Client: My target is an IscR family DNA-binding transcriptional regulator from Mycoplasmatota, possibly just one domain of it, and my design is a 94-residue minibinder.

Target sequence: MKNITYKNTNTKTKHCFSDFISLIHILTILGHKKQAMSSAEIGKNVDINPVKVREILRTLDETNWIKKTRGRDGGYQLAVNLSEIKLSKLLDLLNLNLINNSWFSGMQNSNCIISKNIQAVEQELITSLNNLIYLELSRKNLAQFESEILKKGQANE

Starting design: SAERRRRTIEFQESLEDVAEHMLRQKKSKKSEAALAELRAFMAPEIEAGPVKDFKALQAKLASILRKGGLKETEVNGFKNFFRTVAKMFLGVDV

Structure prediction before any mutation:
Amino acid sequence: MKNITYKNTNTKTKHCFSDFISLIHILTILGHKKQAMSSAEIGKNVDINPVKVREILRTLDETNWIKKTRGRDGGYQLAVNLSEIKLSKLLDLLNLNLINNSWFSGMQNSNCIISKNIQAVEQELITSLNNLIYLELSRKNLAQFESEILKKGQANE
Amino acid sequence: SAERRRRTIEFQESLEDVAEHMLRQKKSKKSEAALAELRAFMAPEIEAGPVKDFKALQAKLASILRKGGLKETEVNGFKNFFRTVAKMFLGVDV
């Protein structure tokens, strides 16, 4: 089996928070409808263009979550239950930390003990915060997420 | 004590989940080997029941992360996370 090597191709695509939100939306619709949907149909429902839909879905190529079918009635279909998809796993697949600031104040060559050392402490803080975000998301799956959506829809009726 | 055992398992699984996440982000042979080491270490640790030495557990996990190629700021960030979740789940000050 040779499909492992293409996983590294996804590490060159920089993802952002909107990709995380889009992936949640796409997967939830696929699980809810339980029918194949084309990238155009998905894009219409999620309000993103089909090229972006295909790009986001390629992040799932290393998983067994998606079944692709060809032909006029083909498309993307969820091959697992939404309860099997943790929200934290989506961060793994997108190679995304939600706090990813690239700039920090401070100067390593400063005579000031604060300015000299603050960047390391800030990096330690950001890593710890991202770990807590990951933990919180690991306690949630897409079936629970869908349930909250449906509950919100019932309250609005 | 059954409640304490449940919280201990949740604590240990949370550590493993986050450590795996950090290692997977490195996408290297070193991180893949460290991931295998992490899993082999944590499985019997969880099965053994109570954590007997929190600082030793923290140090072992930090060692595995270093072997996986994580930078010292990332390892220290994990140690800070460890301290937080030990307090949160078990009331332990590490």

How does the design sit on the target?

Consultant: All the structures and binding outcomes here come from computation, and none is a measurement. The binder lays helices 1 and 4 against a mostly helical surface. From helix 1, Glu10 forms a salt bridge with target Arg139, while Ser14 and Val18 rest on target Leu135 and Asn131, respectively. Binder His21 hydrogen-bonds to target Asp92 and leans on Tyr134, binder Gln25 hydrogen-bonds to target Asn97, and binder Arg24 lies near another positive charge, target Lys89.

From helix 4, Thr73 meets target Ala120 and Gln123, Asn76 hydrogen-bonds to target Glu124, and Phe81 nestles against target Asn131, Leu132 and Leu135.

Client: Each step mutates the best binder so far, the incumbent, and is compared with it. In which direction does G77N shift affinity?

Consultant: Downward; predicted affinity drops sharply. Binder Gly77, on helix 4, only grazes target Glu124, Thr127, Ser128 and Asn131. With asparagine there, no reliable bound arrangement emerges. Glycine has no side chain, so it probably lets the helices approach more closely than asparagine allows. The starting design stays the incumbent.

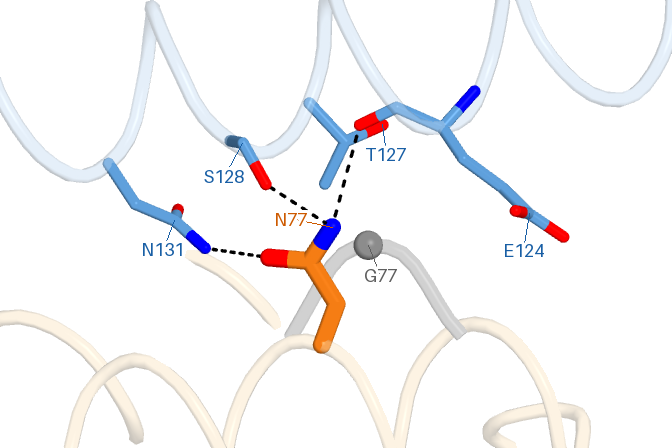
G77N beside target Glu124, Thr127, Ser128 and Asn131, with the old residue in gray, the new side chain in orange and target residues in blue. Each close-up shows one of several predicted models, with close polar atoms joined by dashes; some don't hold up in repeat predictions, and the text doesn't count them.

Client: Does the H21R variant gain or lose affinity?

Consultant: It is predicted to gain affinity, and becomes the incumbent. On binder helix 1, arginine keeps histidine's packing against target Tyr134 and turns the hydrogen bond with Asp92 into a salt bridge. It also hydrogen-bonds to Asn97 and the backbone of Leu96 in a target loop. Its reach and charged tip, rich in hydrogen-bond donors, seem well suited to this acidic, polar patch.

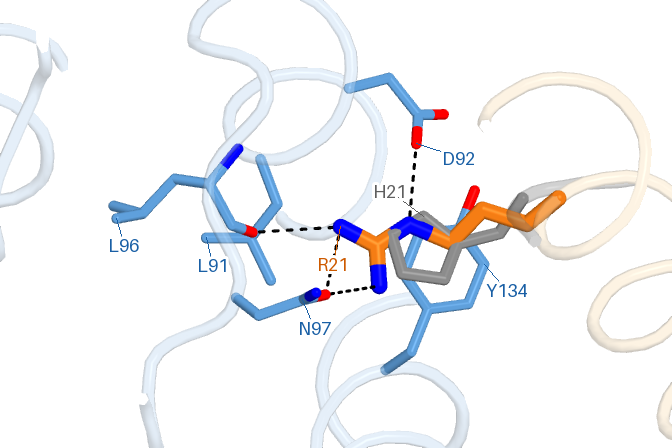
H21R with target Asp92, Leu96, Asn97 and Tyr134.

Client: With G77T, does the binder become less sticky toward the target?

Consultant: Yes, far less sticky in the prediction. Glycine's close approach to the target helix around Thr127 and Ser128 gives way to a binder that cannot be placed with confidence. Threonine and asparagine differ in shape yet fare alike, which suggests a simple lack of room. Binder Gly77 stays.

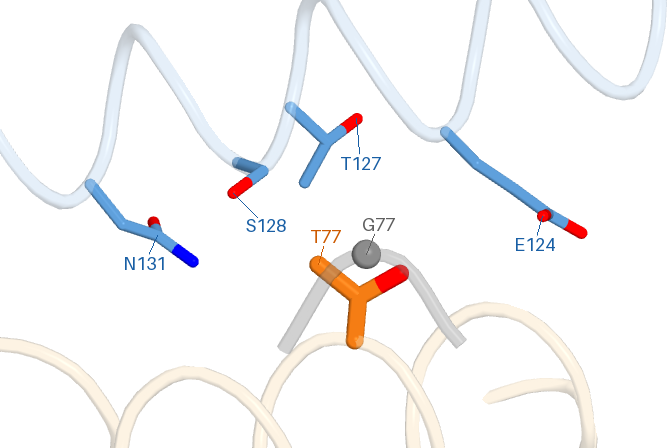
G77T with target Glu124, Thr127, Ser128 and Asn131.

Client: Is it fair to say that F78H outperforms the incumbent?

Consultant: No, it is predicted to underperform badly. Phe78, on binder helix 4, only brushes target Thr127 and Asn131, yet the histidine variant has no dependable docked position. Those light contacts don't explain the loss. Perhaps the hydrophobic ring supports the binder's own fold in a way that the more polar histidine cannot.

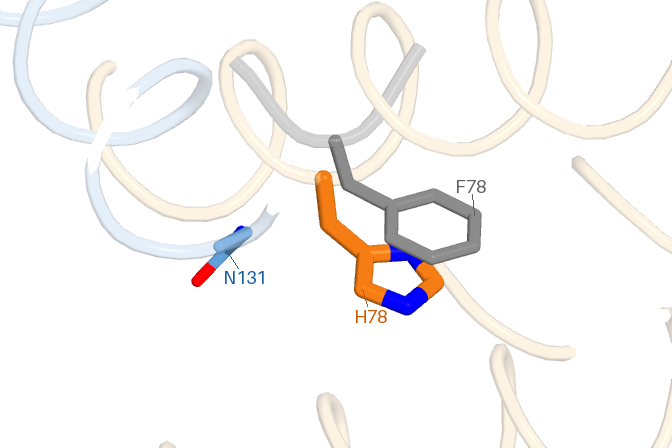
F78H near target Asn131.

Client: Which way does V18T move affinity?

Consultant: Downward, and by a large predicted margin. Threonine on binder helix 1 still rests on target Asn131, as valine does. Elsewhere, though, binder Ser14 loses its contact with target Leu135, and binder Arg24 loses the hydrogen bond it makes to target Tyr134 in the incumbent. Exchanging a methyl for a hydroxyl in a sheltered spot may unsettle how the helix sits.

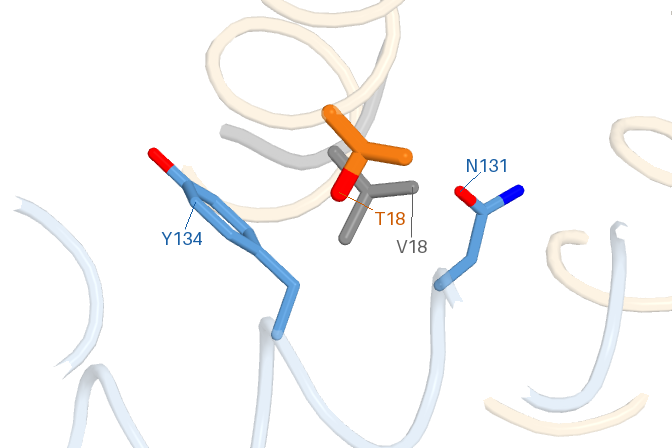
V18T with target Asn131 and Tyr134.

Client: Does N80M gain or lose affinity against the incumbent?

Consultant: It gains predicted affinity, so Met80 is carried forward with Arg21. Asn80, on binder helix 4, hardly reaches target Glu124 and Ser128, whereas methionine lies against both and against Leu125. Binder Phe81 also picks up packing and a backbone hydrogen bond with target Ser128. The longer, flexible, nonpolar side chain probably fills space that asparagine leaves open.

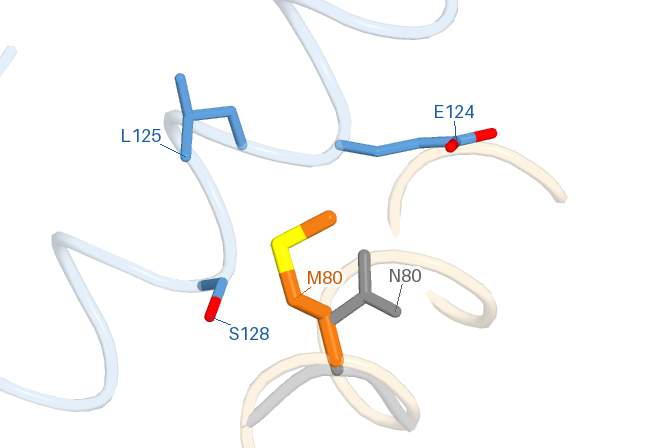
N80M with target Glu124, Leu125 and Ser128.

Client: Does R21T make the binder less sticky?

Consultant: Yes, it is expected to be much less sticky. Binder Arg21 ties together target Asp92, Leu96, Asn97 and Tyr134, and with threonine no trustworthy complex emerges. A short, neutral side chain presumably can neither reach the loop nor pair with the aspartate's charge.

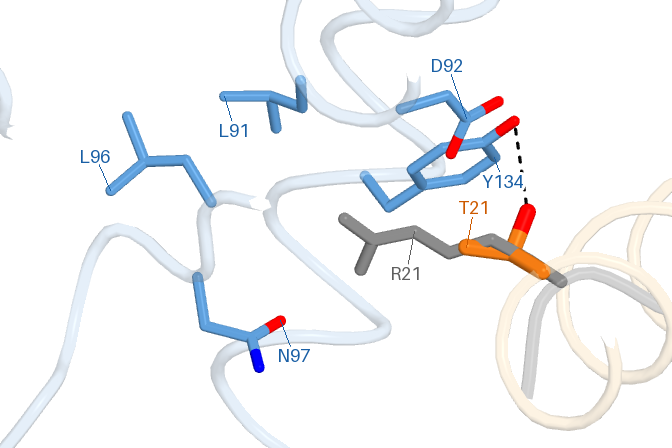
R21T with target Asp92, Leu96, Asn97 and Tyr134.

Client: Does R21H outperform the incumbent, now that the binder has Met80?

Consultant: No, its modelled binding is far weaker. Histidine hydrogen-bonds to target Asp92 and Asn97 and still touches Tyr134, but the salt bridge and the bond to the Leu96 backbone are gone. Binder Arg24 again sits near the like charge of target Lys89, and binder Phe81 loses its packing against target Ser128. Arginine's charge and length appear to matter here too, and it stays.

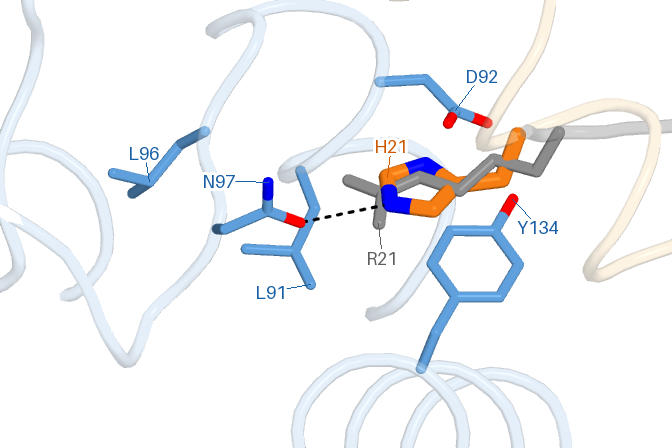
R21H with target Asp92, Leu96, Asn97 and Tyr134.

Client: In which direction does Q25I shift affinity?

Consultant: Downward; affinity is predicted to drop. Gln25, on binder helix 1, hydrogen-bonds to target Asn97, while isoleucine only skims that residue. A hydrocarbon side chain cannot stand in for the amide's bond to this polar loop, which likely accounts for the loss.

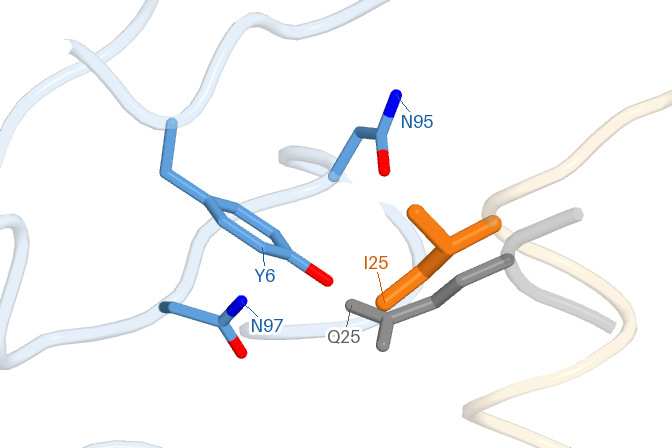
Q25I with target Tyr6, Asn95 and Asn97.

Client: Is affinity gained or lost with F81L?

Consultant: A great deal is lost, by prediction. Phe81, on binder helix 4, spreads over target Ser128, Asn131, Leu132 and Leu135, and the leucine variant finds no convincing seat on the target. Leucine is hydrophobic too, so the broad, flat ring is probably what this surface needs.

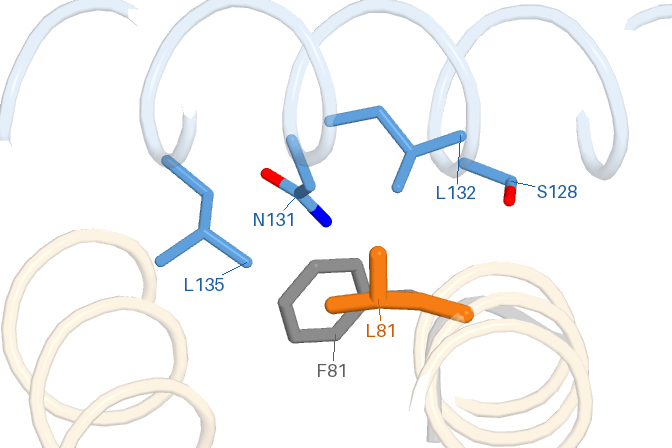
F81L with target Ser128, Asn131, Leu132 and Leu135.

Client: Is the binder less sticky with T73D?

Consultant: Yes, it is computed to be less sticky. In the incumbent, Thr73 on helix 4 lies against target Ala120, Gln123 and Glu124. Aspartate keeps only the Gln123 contact, and binder Phe81 stops packing against target Ser128. A negative charge is plausibly unwelcome so close to the target's Glu124.

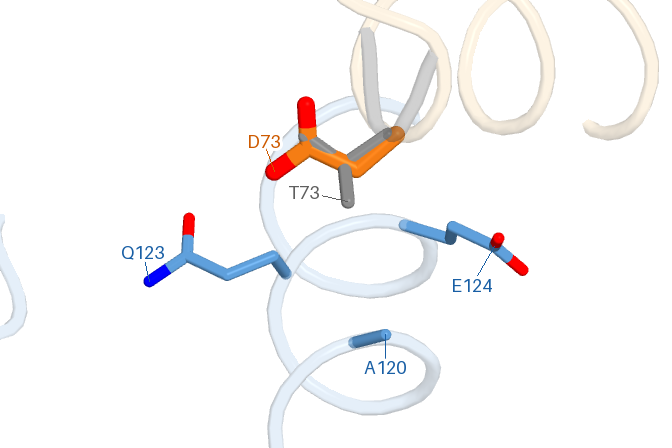
T73D with target Ala120, Gln123 and Glu124.

Client: Would you say E74L outperforms the incumbent?

Consultant: No, it underperforms in predicted binding. Glu74, on binder helix 4, scarcely meets target Thr127. Leucine settles against it, and binder Val85 gains contact with target Leu135, so the contacts don't explain the result. Glutamate may help through its charge or its ease in water; either way, added contact need not mean a better design.

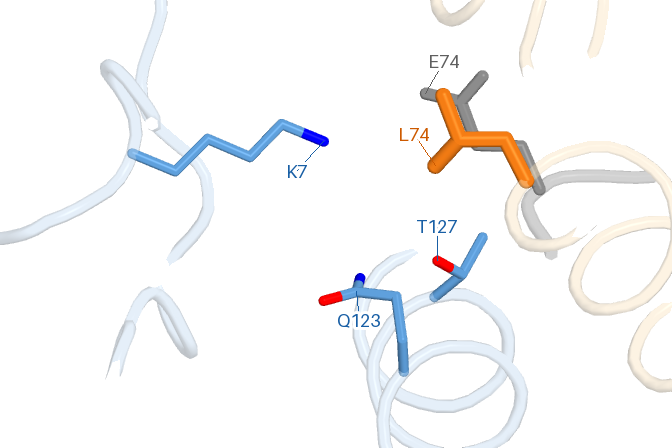
E74L with target Lys7, Gln123 and Thr127.

Client: Which way does affinity go with D17L?

Consultant: Upward; predicted affinity rises, and Leu17 joins Arg21 and Met80 in the incumbent. Asp17, on binder helix 1, makes only glancing contact with target Tyr134, whereas leucine rests against it. A nonpolar side chain is likely a better partner for that aromatic ring. The gain comes even though binder Phe81 gives up its packing against target Ser128.

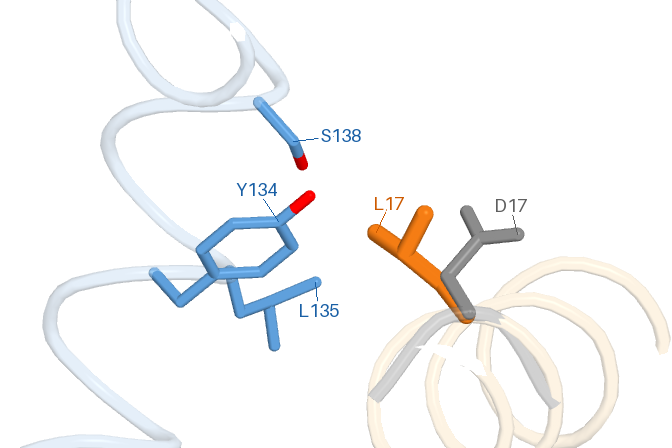
D17L with target Tyr134, Leu135 and Ser138.

Client: Does the F89D variant gain or lose affinity?

Consultant: Neither; predicted affinity is about the same, so the incumbent keeps Phe89. That ring, on binder helix 4, leans on target Arg139. Aspartate only brushes the arginine and forms no salt bridge despite its opposite charge. Binder Phe81 regains its packing against target Ser128, so small effects may be cancelling out.

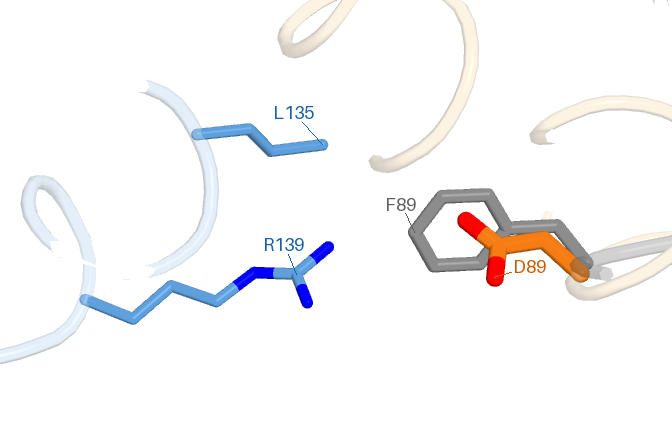
F89D with target Leu135 and Arg139.

Client: With F54L, does the binder become less sticky?

Consultant: No, it is expected to be about equally sticky, and the mutation is not kept. Position 54 is on binder helix 3, where neither phenylalanine nor leucine makes lasting contact with the target. The smaller hydrophobic residue is apparently tolerated there.

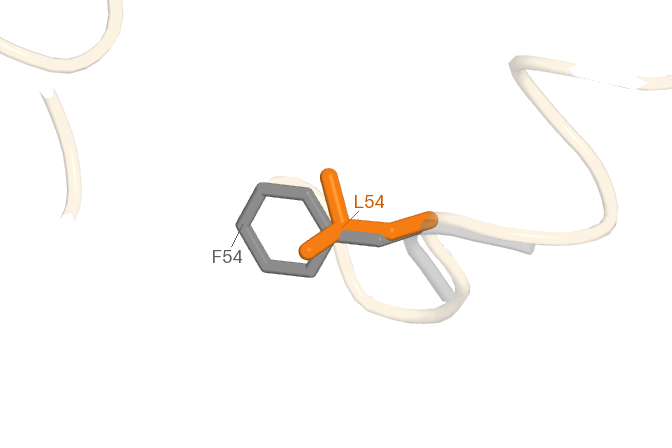
F54L, with no target residue near enough to be drawn.

Client: Does K87A outperform the incumbent?

Consultant: No, predicted binding is on par, and the incumbent stands. Although position 87 belongs to binder helix 4, neither lysine nor alanine there engages the target consistently. The positive charge seems to contribute little to the interface.

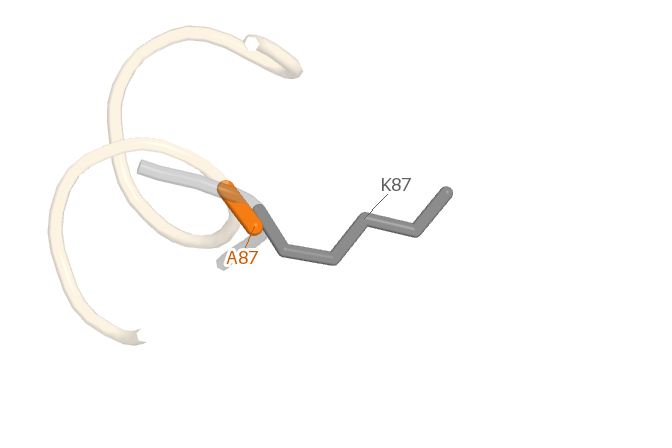
K87A, with no target residue within drawing range.

Client: In which direction does I9L shift affinity?

Consultant: Neither direction; computed affinity is essentially unchanged, and Ile9 stays. At this position on binder helix 1, neither residue holds a contact with the target. They share size and hydrophobicity, so the change in branching probably goes unfelt.

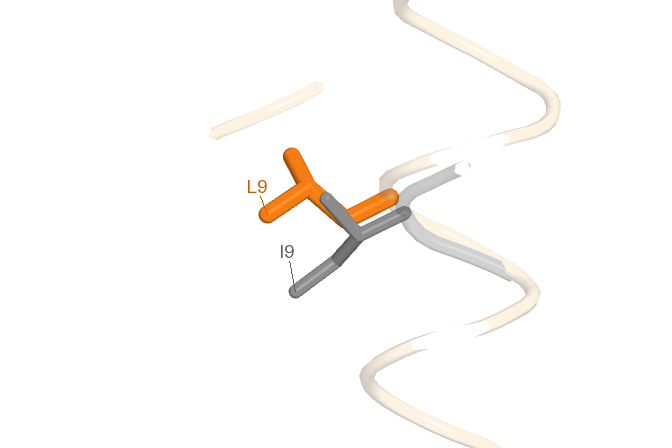
I9L, with no target residue close enough to show.

Client: Which design is best overall?

Consultant: The one carrying D17L, H21R and N80M, which is predicted to bind far better than the start and has a confidently modelled interface.

Final design: SAERRRRTIEFQESLELVAERMLRQKKSKKSEAALAELRAFMAPEIEAGPVKDFKALQAKLASILRKGGLKETEVNGFKMFFRTVAKMFLGVDV

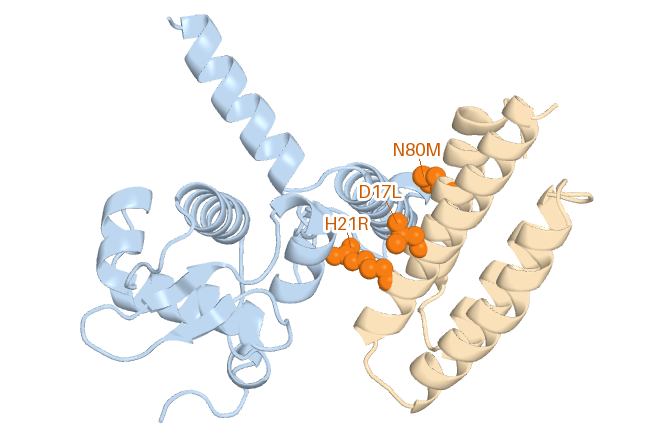
The whole final complex, with the target in pale blue, the binder in pale orange and side chains that differ from the start as orange spheres.

Client: What does this target want from a binder?

Consultant: The predictions favor nonpolar packing along the target's helical face, with polar bonds around its loop. On binder helix 1, that means a long, positive Arg21 for target Asp92, Leu96 and Asn97, a hydrogen-bonding Gln25 for target Asn97, and nonpolar Leu17 and Val18 against target Tyr134 and Asn131. In the final design, binder Arg24 also forms a salt bridge with target Asp92 and a hydrogen bond to Tyr134.

On binder helix 4, they favor tiny Gly77 at the close approach, flexible Met80 against target Leu125, and aromatic Phe81 over target Leu132 and Leu135. They also favor keeping the binder's neutral Thr73, along with Glu74 and Phe78, whose value the contacts leave unexplained. Binder positions 9, 54, 87 and 89 tolerate the one substitution tried at each.

The changes to avoid most, judging by predicted affinity, are adding a side chain at binder position 77, shortening Arg21, removing the ring of Phe81, and making Val18 or Phe78 more polar. Smaller but clear predicted losses come from aspartate at 73, near target Glu124, and from hydrophobic replacements at binder positions 25 and 74.